# Redesigning an antibody Fv against ferredoxin-thioredoxin reductase

The target is the catalytic chain of ferredoxin-thioredoxin reductase: MRKFSETYAKNTDTYFCADLSITAVVIEGLAKHKDELGAPLCPCRHYEDKKAEVAAAYWNCPCVPMRERKECHCMLFLTPENDFAGDKQEISAEEIRSTTNQYV

The starting Fv, numbered sequentially along each chain: VH: QVQLVESGGGVVQPGRSLRLSCAASGFTIGDANMHWVRQAPGKGLEWVAVIFAGTDLTYSVDSVKGRFTISRDNSKNTLFLQMNSLRAEDTAVYYCAKLKLRKRRDNGMGVWGQGTTVTVSS VL: QSVLTQPPSVSAAPGQKVTISCSGSSSNIRIFGASWYQQLPGTAPKLLIYDSSERASGIPDRFSGSKSGTSTTLGITGLQTGDEADYYCGTPDVSLRQVVFGGGTKLTVL

Modelled complex:
Amino acid sequence: MRKFSETYAKNTDTYFCADLSITAVVIEGLAKHKDELGAPLCPCRHYEDKKAEVAAAYWNCPCVPMRERKECHCMLFLTPENDFAGDKQEISAEEIRSTTNQYV
Amino acid sequence: QVQLVESGGGVVQPGRSLRLSCAASGFTIGDANMHWVRQAPGKGLEWVAVIFAGTDLTYSVDSVKGRFTISRDNSKNTLFLQMNSLRAEDTAVYYCAKLKLRKRRDNGMGVWGQGTTVTVSS
Amino acid sequence: QSVLTQPPSVSAAPGQKVTISCSGSSSNIRIFGASWYQQLPGTAPKLLIYDSSERASGIPDRFSGSKSGTSTTLGITGLQTGDEADYYCGTPDVSLRQVVFGGGTKLTVL
């Protein structure tokens, strides 16, 4: 999910959060959903039936609101004008590991 | 000249709804992050909600989630706050604002309206 | 219970200097710094400082701002009776996904 997120941010002119710990947690959540459900279902929402939502594909990252309106409620892909946006479109595997190990 | 003018305030009973409007002039509202900020009588400023430039992404303070909706109509250059299920603690002067929070690619300076008063009482 | 902490009041004589602190956290001020707003009695707030140290257009250079760690400071020199107002700091907070304000500081010019 890390390389996908970096590529998508660059292709859409969006940026990761100014706090990369948010970015790391969301990327880990997407990876867990991909492993458990077979698709990168948005980790920031409550679902009654996750398998049904995966099949509908609406909330699979990049979700329909993000693809159509640049609307990412996870703060993973932020427009440059967003006050929460940082200056980076890249995050290392080590940055993800160190952040998620800290919050284990 | 850059100006924001709020309207739609009034006195209402708890549980009722109001819709606030904020007419912008001198800049294009869709190009700015637009906020609602409220101030209860004798109290400090409390941020309420934002709608971001170039998108319909919004955030709001927890106490109003599910009750208040920020929106805009770019054709009328107008920001809105739909306030449902009003409570006594929502009593305040409501300001619309273009907050300048970061140095980033935001053009122009911050501006505040003069506010509109909402009173929720029996 | 403001997320950002400011002293409730400060005072000084005309011509003197005052500072107003704003204490935040690693989820807000450390990342973003803060903006400062002046609210004169009976009026809407007005932007003084953004991004911790940048003066808004038309703000005289006797108003200044700085950031250190999780805190910001508004400095006002050459105090005038017209500076008597409430002053607020504000900043984005990533943990809350909100903008937060300090509780405000009442400046009295004696």
């Amino acid at each position: 999910m890390r390389k996908f997120s970096e590529t998508y941010a660059k292709n859409t002119d969006t940026y990761f959060c100014a706090d990369l710990s948010i970015t790391a947690v969301v990327i880990e959540g997407l990876a867990k959903h991909k492993d458990e459900l077979g698709a990168p279902l948005c980790p920031c929402r409550h679902y009654e039936d996750k398998k049904a939502e995966v099949a509908a594909a609406y909330w699979n990252c990049p979700c329909v609101p993000m693809r159509e309106r640049k609307e990412c409620h996870c703060m993973l892909f932020l427009t440059p004008e967003n006050d929460f946006a940082g200056d980076k479109q890249e995050i290392s595997a080590e940055e993800i590991r160190s952040t998620t190990n800290q919050y284990v | 000249q850059v100006q924001l003018v709020e309207s739609g305030g009034g006195v209402v009973q708890p549980g009722r709804s109001l819709r606030l409007s904020c007419a912008a002039s001198g800049f294009t509202i869709g190009d700015a992050n637009m906020h609602w900020v409220r101030q209860a009588p004798g109290k400090g400023l409390e941020w309420v909600a934002v709608i971001f430039a170039g998108t319909d992404l919004t955030y709001s303070v927890d106490s109003v989630k599910g009750r208040f909706t920020i929106s805009r109509d770019n054709s009328k250059n107008t920001l809105f706050l739909q306030m449902n299920s009003l409570r006594a603690e929502d009593t305040a002067v409501y300001y619309c604002a273009k907050l300048k929070l970061r140095k980033r690619r935001d053009n122009g300076m911050g501006v505040w309206g003069q506010g509109t008063t909402v009173t929720v009482s029996s | 219970q403001s997320v950002l902490t400011q002293p409730p009041s400060v005072s000084a004589a005309p011509g003197q200097k005052v500072t107003i602190s704003c204490s935040g956290s690693s989820s807000n001020i450390r990342i973003f710094g803060a903006s400062w707003y002046q609210q004169l009695p009976g009026t809407a707030p007005k932007l003084l400082i953004y991004d911790s140290s940048e003066r808004a257009s038309g703000i005289p250079d006797r108003f200044s701002g700085s950031k250190s760690g999780t805190s910001t400071t508004l400095g006002i020199t050459g105090l005038q009776t017209g500076d008597e107002a409430d002053y607020y700091c504000g900043t984005p907070d990533v943990s809350l996904r909100q903008v937060v304000f300090g509780g405000g500081t009442k400046l009295t010019v004696l």

All structures and binding outcomes here come from computation rather than experiment.

## L:P92L/L:Q98A

Both changes lie in CDR-L3 (L: marks the light chain, H: the heavy chain, and target residues have no prefix). L:P92 rests against F84, which L:Q98 only grazes. The candidate is predicted to bind better and becomes the parent sequence.

L:L92 reaches both D83 and F84, while L:A98 stays peripheral. Elsewhere, H:N33 gains a hydrogen bond to D83 and L:V94 meets I22, though H:T55 loses its bond to R69 and H:L101 eases off D83. Leucine may fill the space better, but neither change is tested alone.

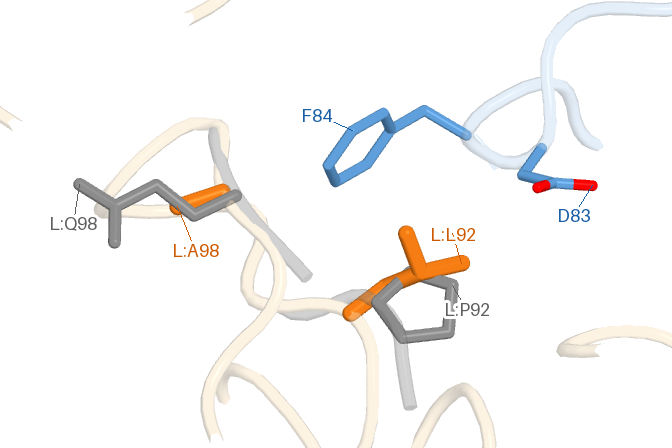
L:P92L/L:Q98A beside D83 and F84, with old side chains gray, new ones orange and target residues blue. Dashes in these pictures mark polar contacts in a single prediction; some don't hold up in repeat predictions, and the text doesn't count them.

## L:D93I/L:R97M

In CDR-L3, L:D93 brushes F84, while L:R97 hydrogen-bonds to the H73 backbone and leans on M75. Predicted binding is about the same, so the parent sequence stays.

L:I93 remains marginal, and L:M97 keeps the M75 contact without the hydrogen bond. H:F52 also parts from F84, and H:L57 from H73. These contacts seem dispensable here, unless the changes offset each other.

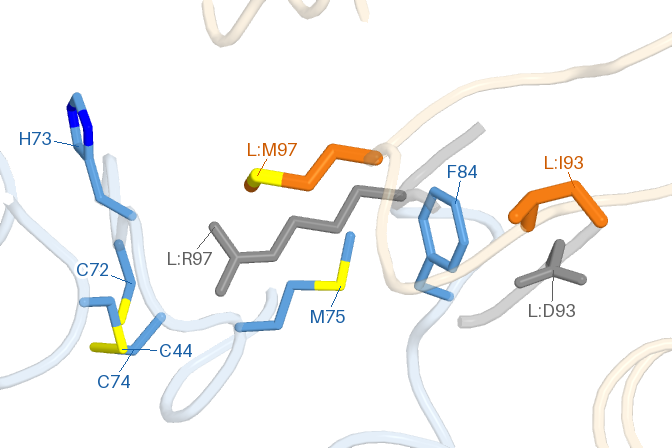
L:D93I/L:R97M near H73, M75 and F84.

## H:D106S/L:I31T

H:D106 in CDR-H3 has no stable target contact, and L:I31 in CDR-L1 sits against A18 and D19. This pair is predicted to bind better, and both changes carry forward.

L:T31 keeps the same partners, and H:S106 just reaches D83. The contacts explain little. Removing a negative charge near D83 could help, as could placing a polar side chain beside D19.

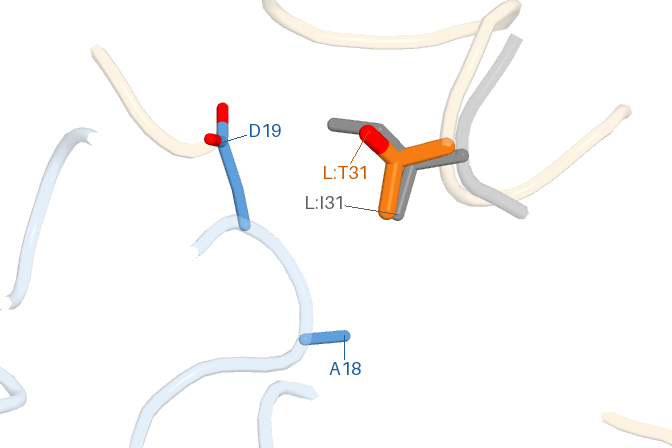
L:I31T beside A18 and D19.

## H:A53N/H:Y59I

Within CDR-H2, H:A53 contacts E81, and H:Y59 lies against M75 and F84. The candidate is predicted to bind far worse and is dropped.

H:N53 only skims T79, H:I59 has no lasting contact, and L:V94 loses M75. Isoleucine probably cannot replace the ring's reach toward the hydrophobic patch, although H:A53N may share the blame.

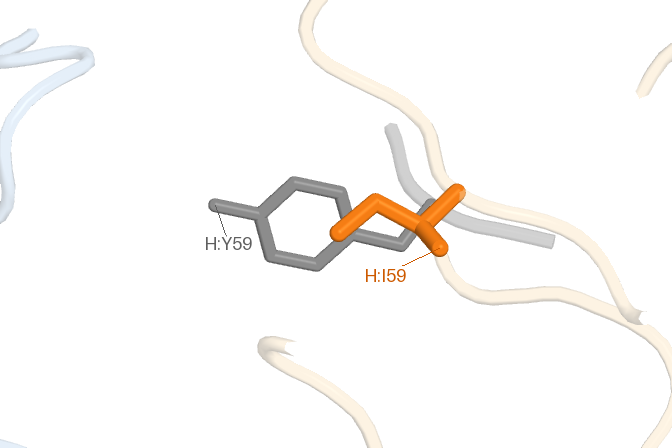
H:Y59I, with the old binder laid onto the new pose.

## H:D56R/L:V94W

H:D56 in CDR-H2 makes a backbone hydrogen bond with E71, despite their like charges. L:V94 in CDR-L3 touches D19, I22, M75 and F84. Predicted binding hardly moves, and neither change is kept.

H:R56 retains the bond without the repulsion. L:W94 adds C17 and S21, and both it and L:T31 hydrogen-bond to D19. The added contacts bring no evident net benefit.

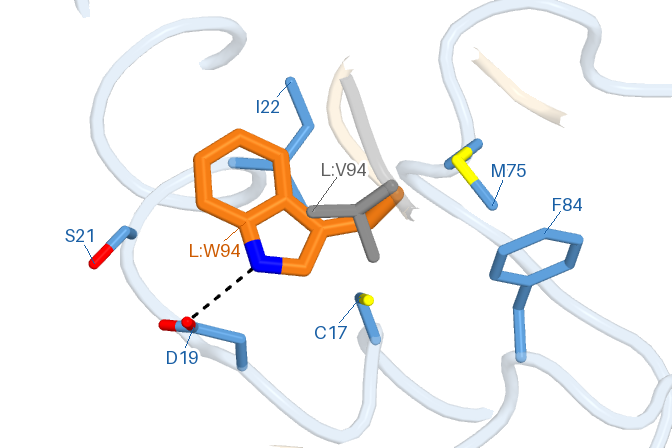
L:V94W among C17, D19, S21, I22, M75 and F84.

## H:N33R/L:L92T

H:N33 in CDR-H1 hydrogen-bonds to D83 and the E81 backbone, while L:L92 lies against D83 and F84. With both replaced, the Fv is predicted to bind far worse, and the parent sequence stands.

No reliable pose emerges, so new contacts cannot be read. Arginine may be too long for asparagine's site, and threonine may cover F84 less well.

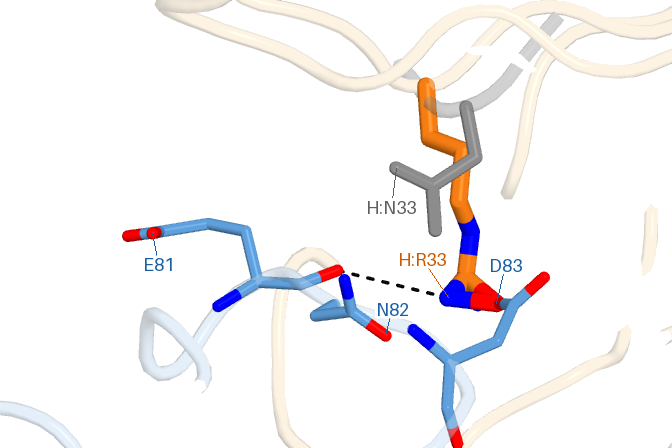
H:N33R with E81, N82 and D83.

## H:N33Y/L:F32W

These changes replace H:N33, the partner of E81 and D83, and L:F32, which contacts A18 and F84 from CDR-L1. The result is predicted to bind far worse and is set aside.

The Fv cannot be placed with confidence. Both side chains grow, so crowding is plausible at either position.

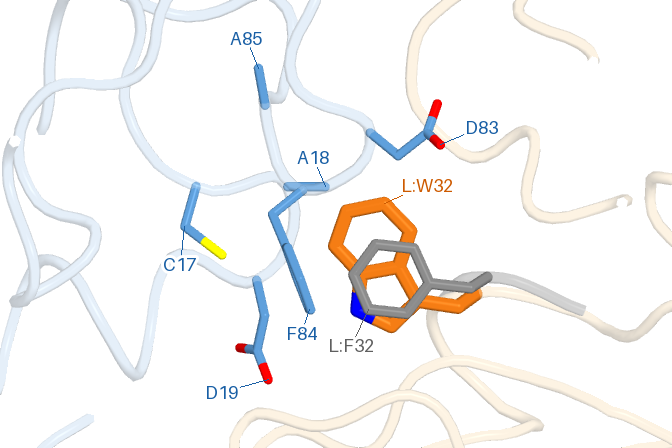
L:F32W near A18, D19 and F84, with the variant laid onto the earlier design's pose.

## L:R97K

L:R97 bonds to the H73 backbone and touches M75. With lysine there, the Fv is predicted to bind about as well, and the parent sequence keeps arginine.

L:K97 preserves both interactions. Together with the earlier methionine, this suggests that several long side chains able to reach M75 will serve.

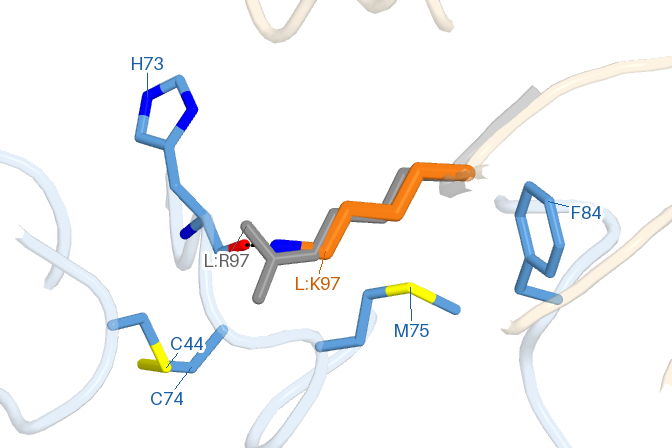
L:R97K near H73, M75 and F84.

## H:F52P

The ring of H:F52 in CDR-H2 rests on N82 and F84. The proline candidate is predicted to bind worse and is discarded.

H:P52 scarcely reaches N82, and H:Y59 loses M75, although H:R105 picks up P80. The likely cost is lost aromatic packing, perhaps compounded by proline's constraint on the backbone.

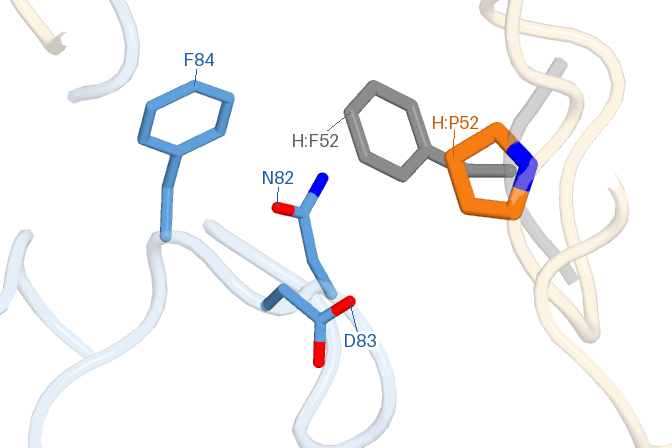
H:F52P beside N82, D83 and F84.

## H:L101Y

H:L101 in CDR-H3 makes only glancing contact with D83. With tyrosine, the Fv is predicted to bind worse, so leucine stays.

H:Y101 finds no steady partner, H:F52 shifts from F84 to D83, and H:L57 leaves H73. Similar losses are tolerated in L:D93I/L:R97M, so the contacts do not settle the cause.

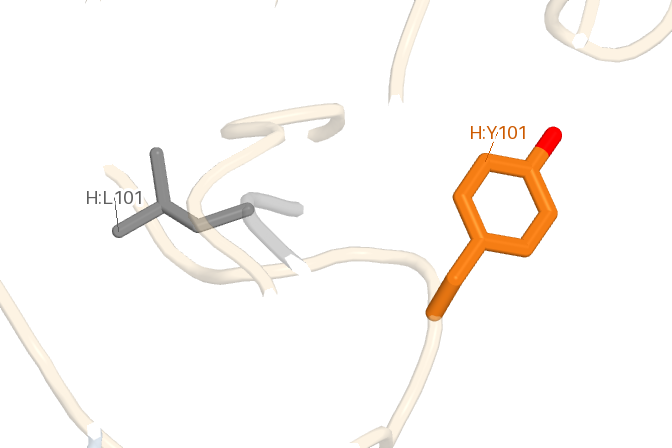
H:L101Y, with the old binder laid onto the new pose.

## H:R102F

From CDR-H3, H:R102 lies along D83 and hydrogen-bonds to the backbones of D83 and A85. This candidate is predicted to bind worse and goes no further.

H:F102 still touches D83, but its ring cannot donate those bonds. A new bond from H:R105 to the N82 backbone apparently fails to compensate. Losing positive charge beside an acidic loop may also matter.

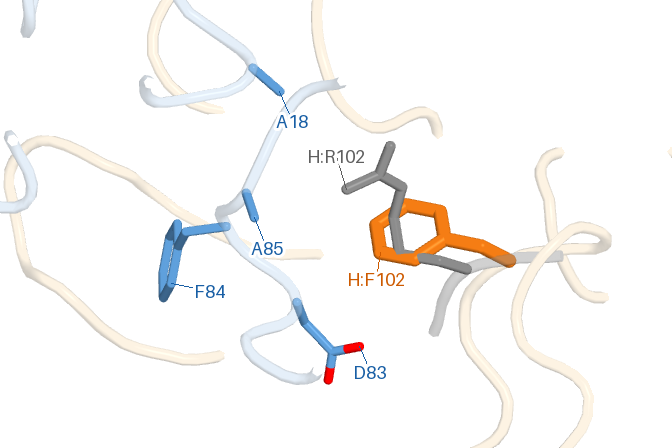
H:R102F near D83, F84 and A85.

## L:T31Y/L:V94R

L:T31 contacts A18 and D19, and L:V94 meets D19, I22, M75 and F84. The Fv carrying both changes is predicted to bind worse, leaving the parent sequence in place.

L:R94 forms a salt bridge with D19 but gives up M75, and L:Y31 loses A18. Heavy-chain packing against F84 and H73 also thins. Two large residues around D19 may fit poorly despite the favorable charge.

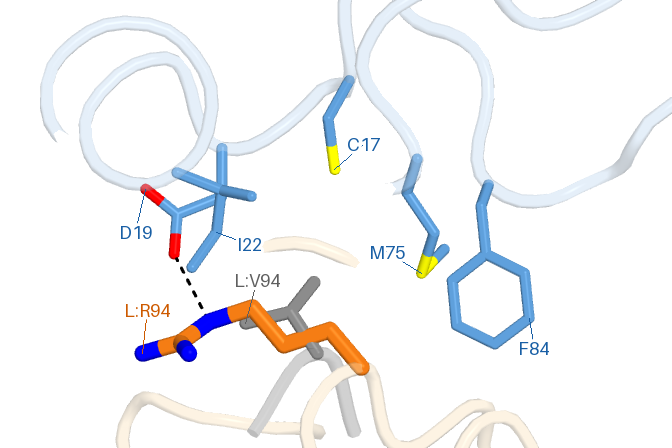
L:V94R among D19, I22, M75 and F84.

## L:V94A

This change trims the valine that touches D19, I22, M75 and F84. The candidate is predicted to bind better and becomes the parent sequence.

L:A94 keeps all those partners except M75. H:Y59 gains a hydrogen bond to the H73 backbone, and H:R105 settles against D83. A small residue may let the heavy chain seat more favorably. Size alone is no rule, since tryptophan is tolerated alongside H:D56R.

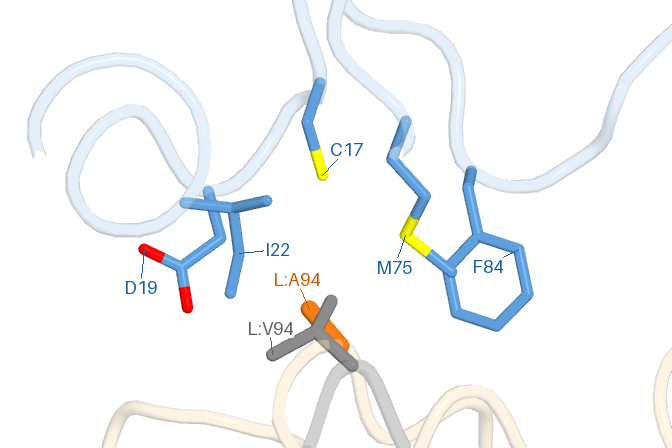
L:V94A with D19, I22, M75 and F84.

## H:N33R/H:D56R

H:N33 bonds to E81 and D83, while H:D56 makes its backbone bond with E71. With arginine at both, the Fv is predicted to bind far worse, and neither is retained.

H:R33 forms a salt bridge with D83 but loses E81, and H:R56 sits against the like-charged R69. H:R102 lets go of D83, and H:Y59 loses its H73 bond. Because H:D56R is tolerated in an earlier pairing, H:N33R is the likelier cause, possibly by displacing H:R102.

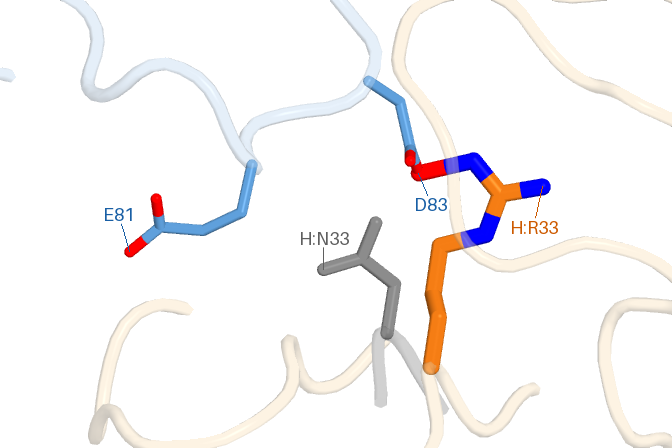
H:N33R beside E81 and D83.

## L:F32S

L:F32 lies against A18 and F84. The serine candidate is predicted to bind far worse, so phenylalanine remains.

L:S32 has no stable contact. L:T31 also loses A18, H:Y59 its H73 bond, and H:R102 its packing against D83. The ring probably helps position both chains on the target.

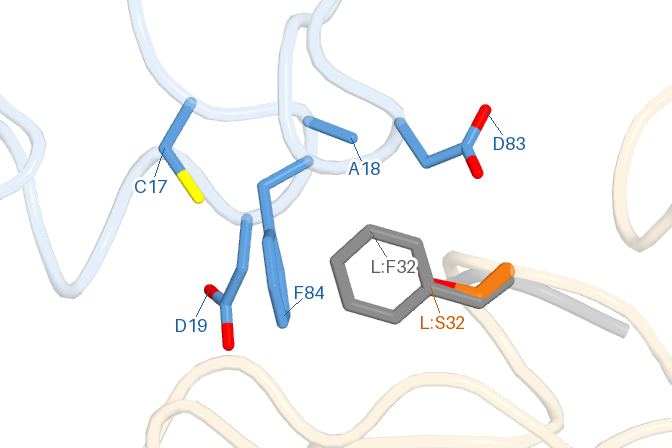
L:F32S near A18, D19, D83 and F84.

## The resulting design

The best design carries H:D106S/L:I31T/L:P92L/L:V94A/L:Q98A: VH: QVQLVESGGGVVQPGRSLRLSCAASGFTIGDANMHWVRQAPGKGLEWVAVIFAGTDLTYSVDSVKGRFTISRDNSKNTLFLQMNSLRAEDTAVYYCAKLKLRKRRSNGMGVWGQGTTVTVSS VL: QSVLTQPPSVSAAPGQKVTISCSGSSSNIRTFGASWYQQLPGTAPKLLIYDSSERASGIPDRFSGSKSGTSTTLGITGLQTGDEADYYCGTLDASLRAVVFGGGTKLTVL

It is predicted to bind far better than the starting Fv, with moderate confidence in the modelled interface.

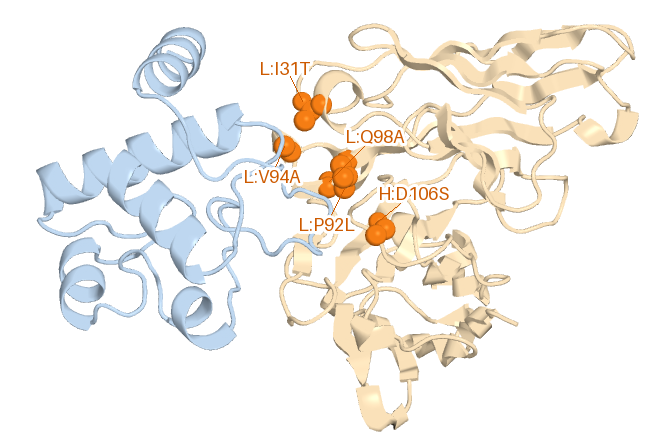
The whole final complex, with the target pale blue, the binder pale orange and side chains that differ from the start as orange spheres.

## What this target wants

The predictions favor hydrophobic packing around F84, with aromatic rings at L:F32, H:F52 and H:Y59 and leucine at L:L92. Single changes support the two phenylalanines, while the evidence for the others comes from pairs.

Along the acidic loop from E81 to D87, they favor hydrogen-bond donors: a compact H:N33 and a long, positive H:R102. In the final model, H:S106 also bonds to D83, and H:R105 forms a salt bridge with D87. Near D19, the small L:A94 and L:T31 make the best combination tried, while L:R97 tolerates other long side chains.

The predictions argue against removing the rings around F84 or placing aromatics at H:L101 or H:R102. Every candidate that enlarges H:N33 also fares badly, though each carries a second change. A new salt bridge appears to be a poor trade when existing packing or backbone hydrogen bonds are lost with it.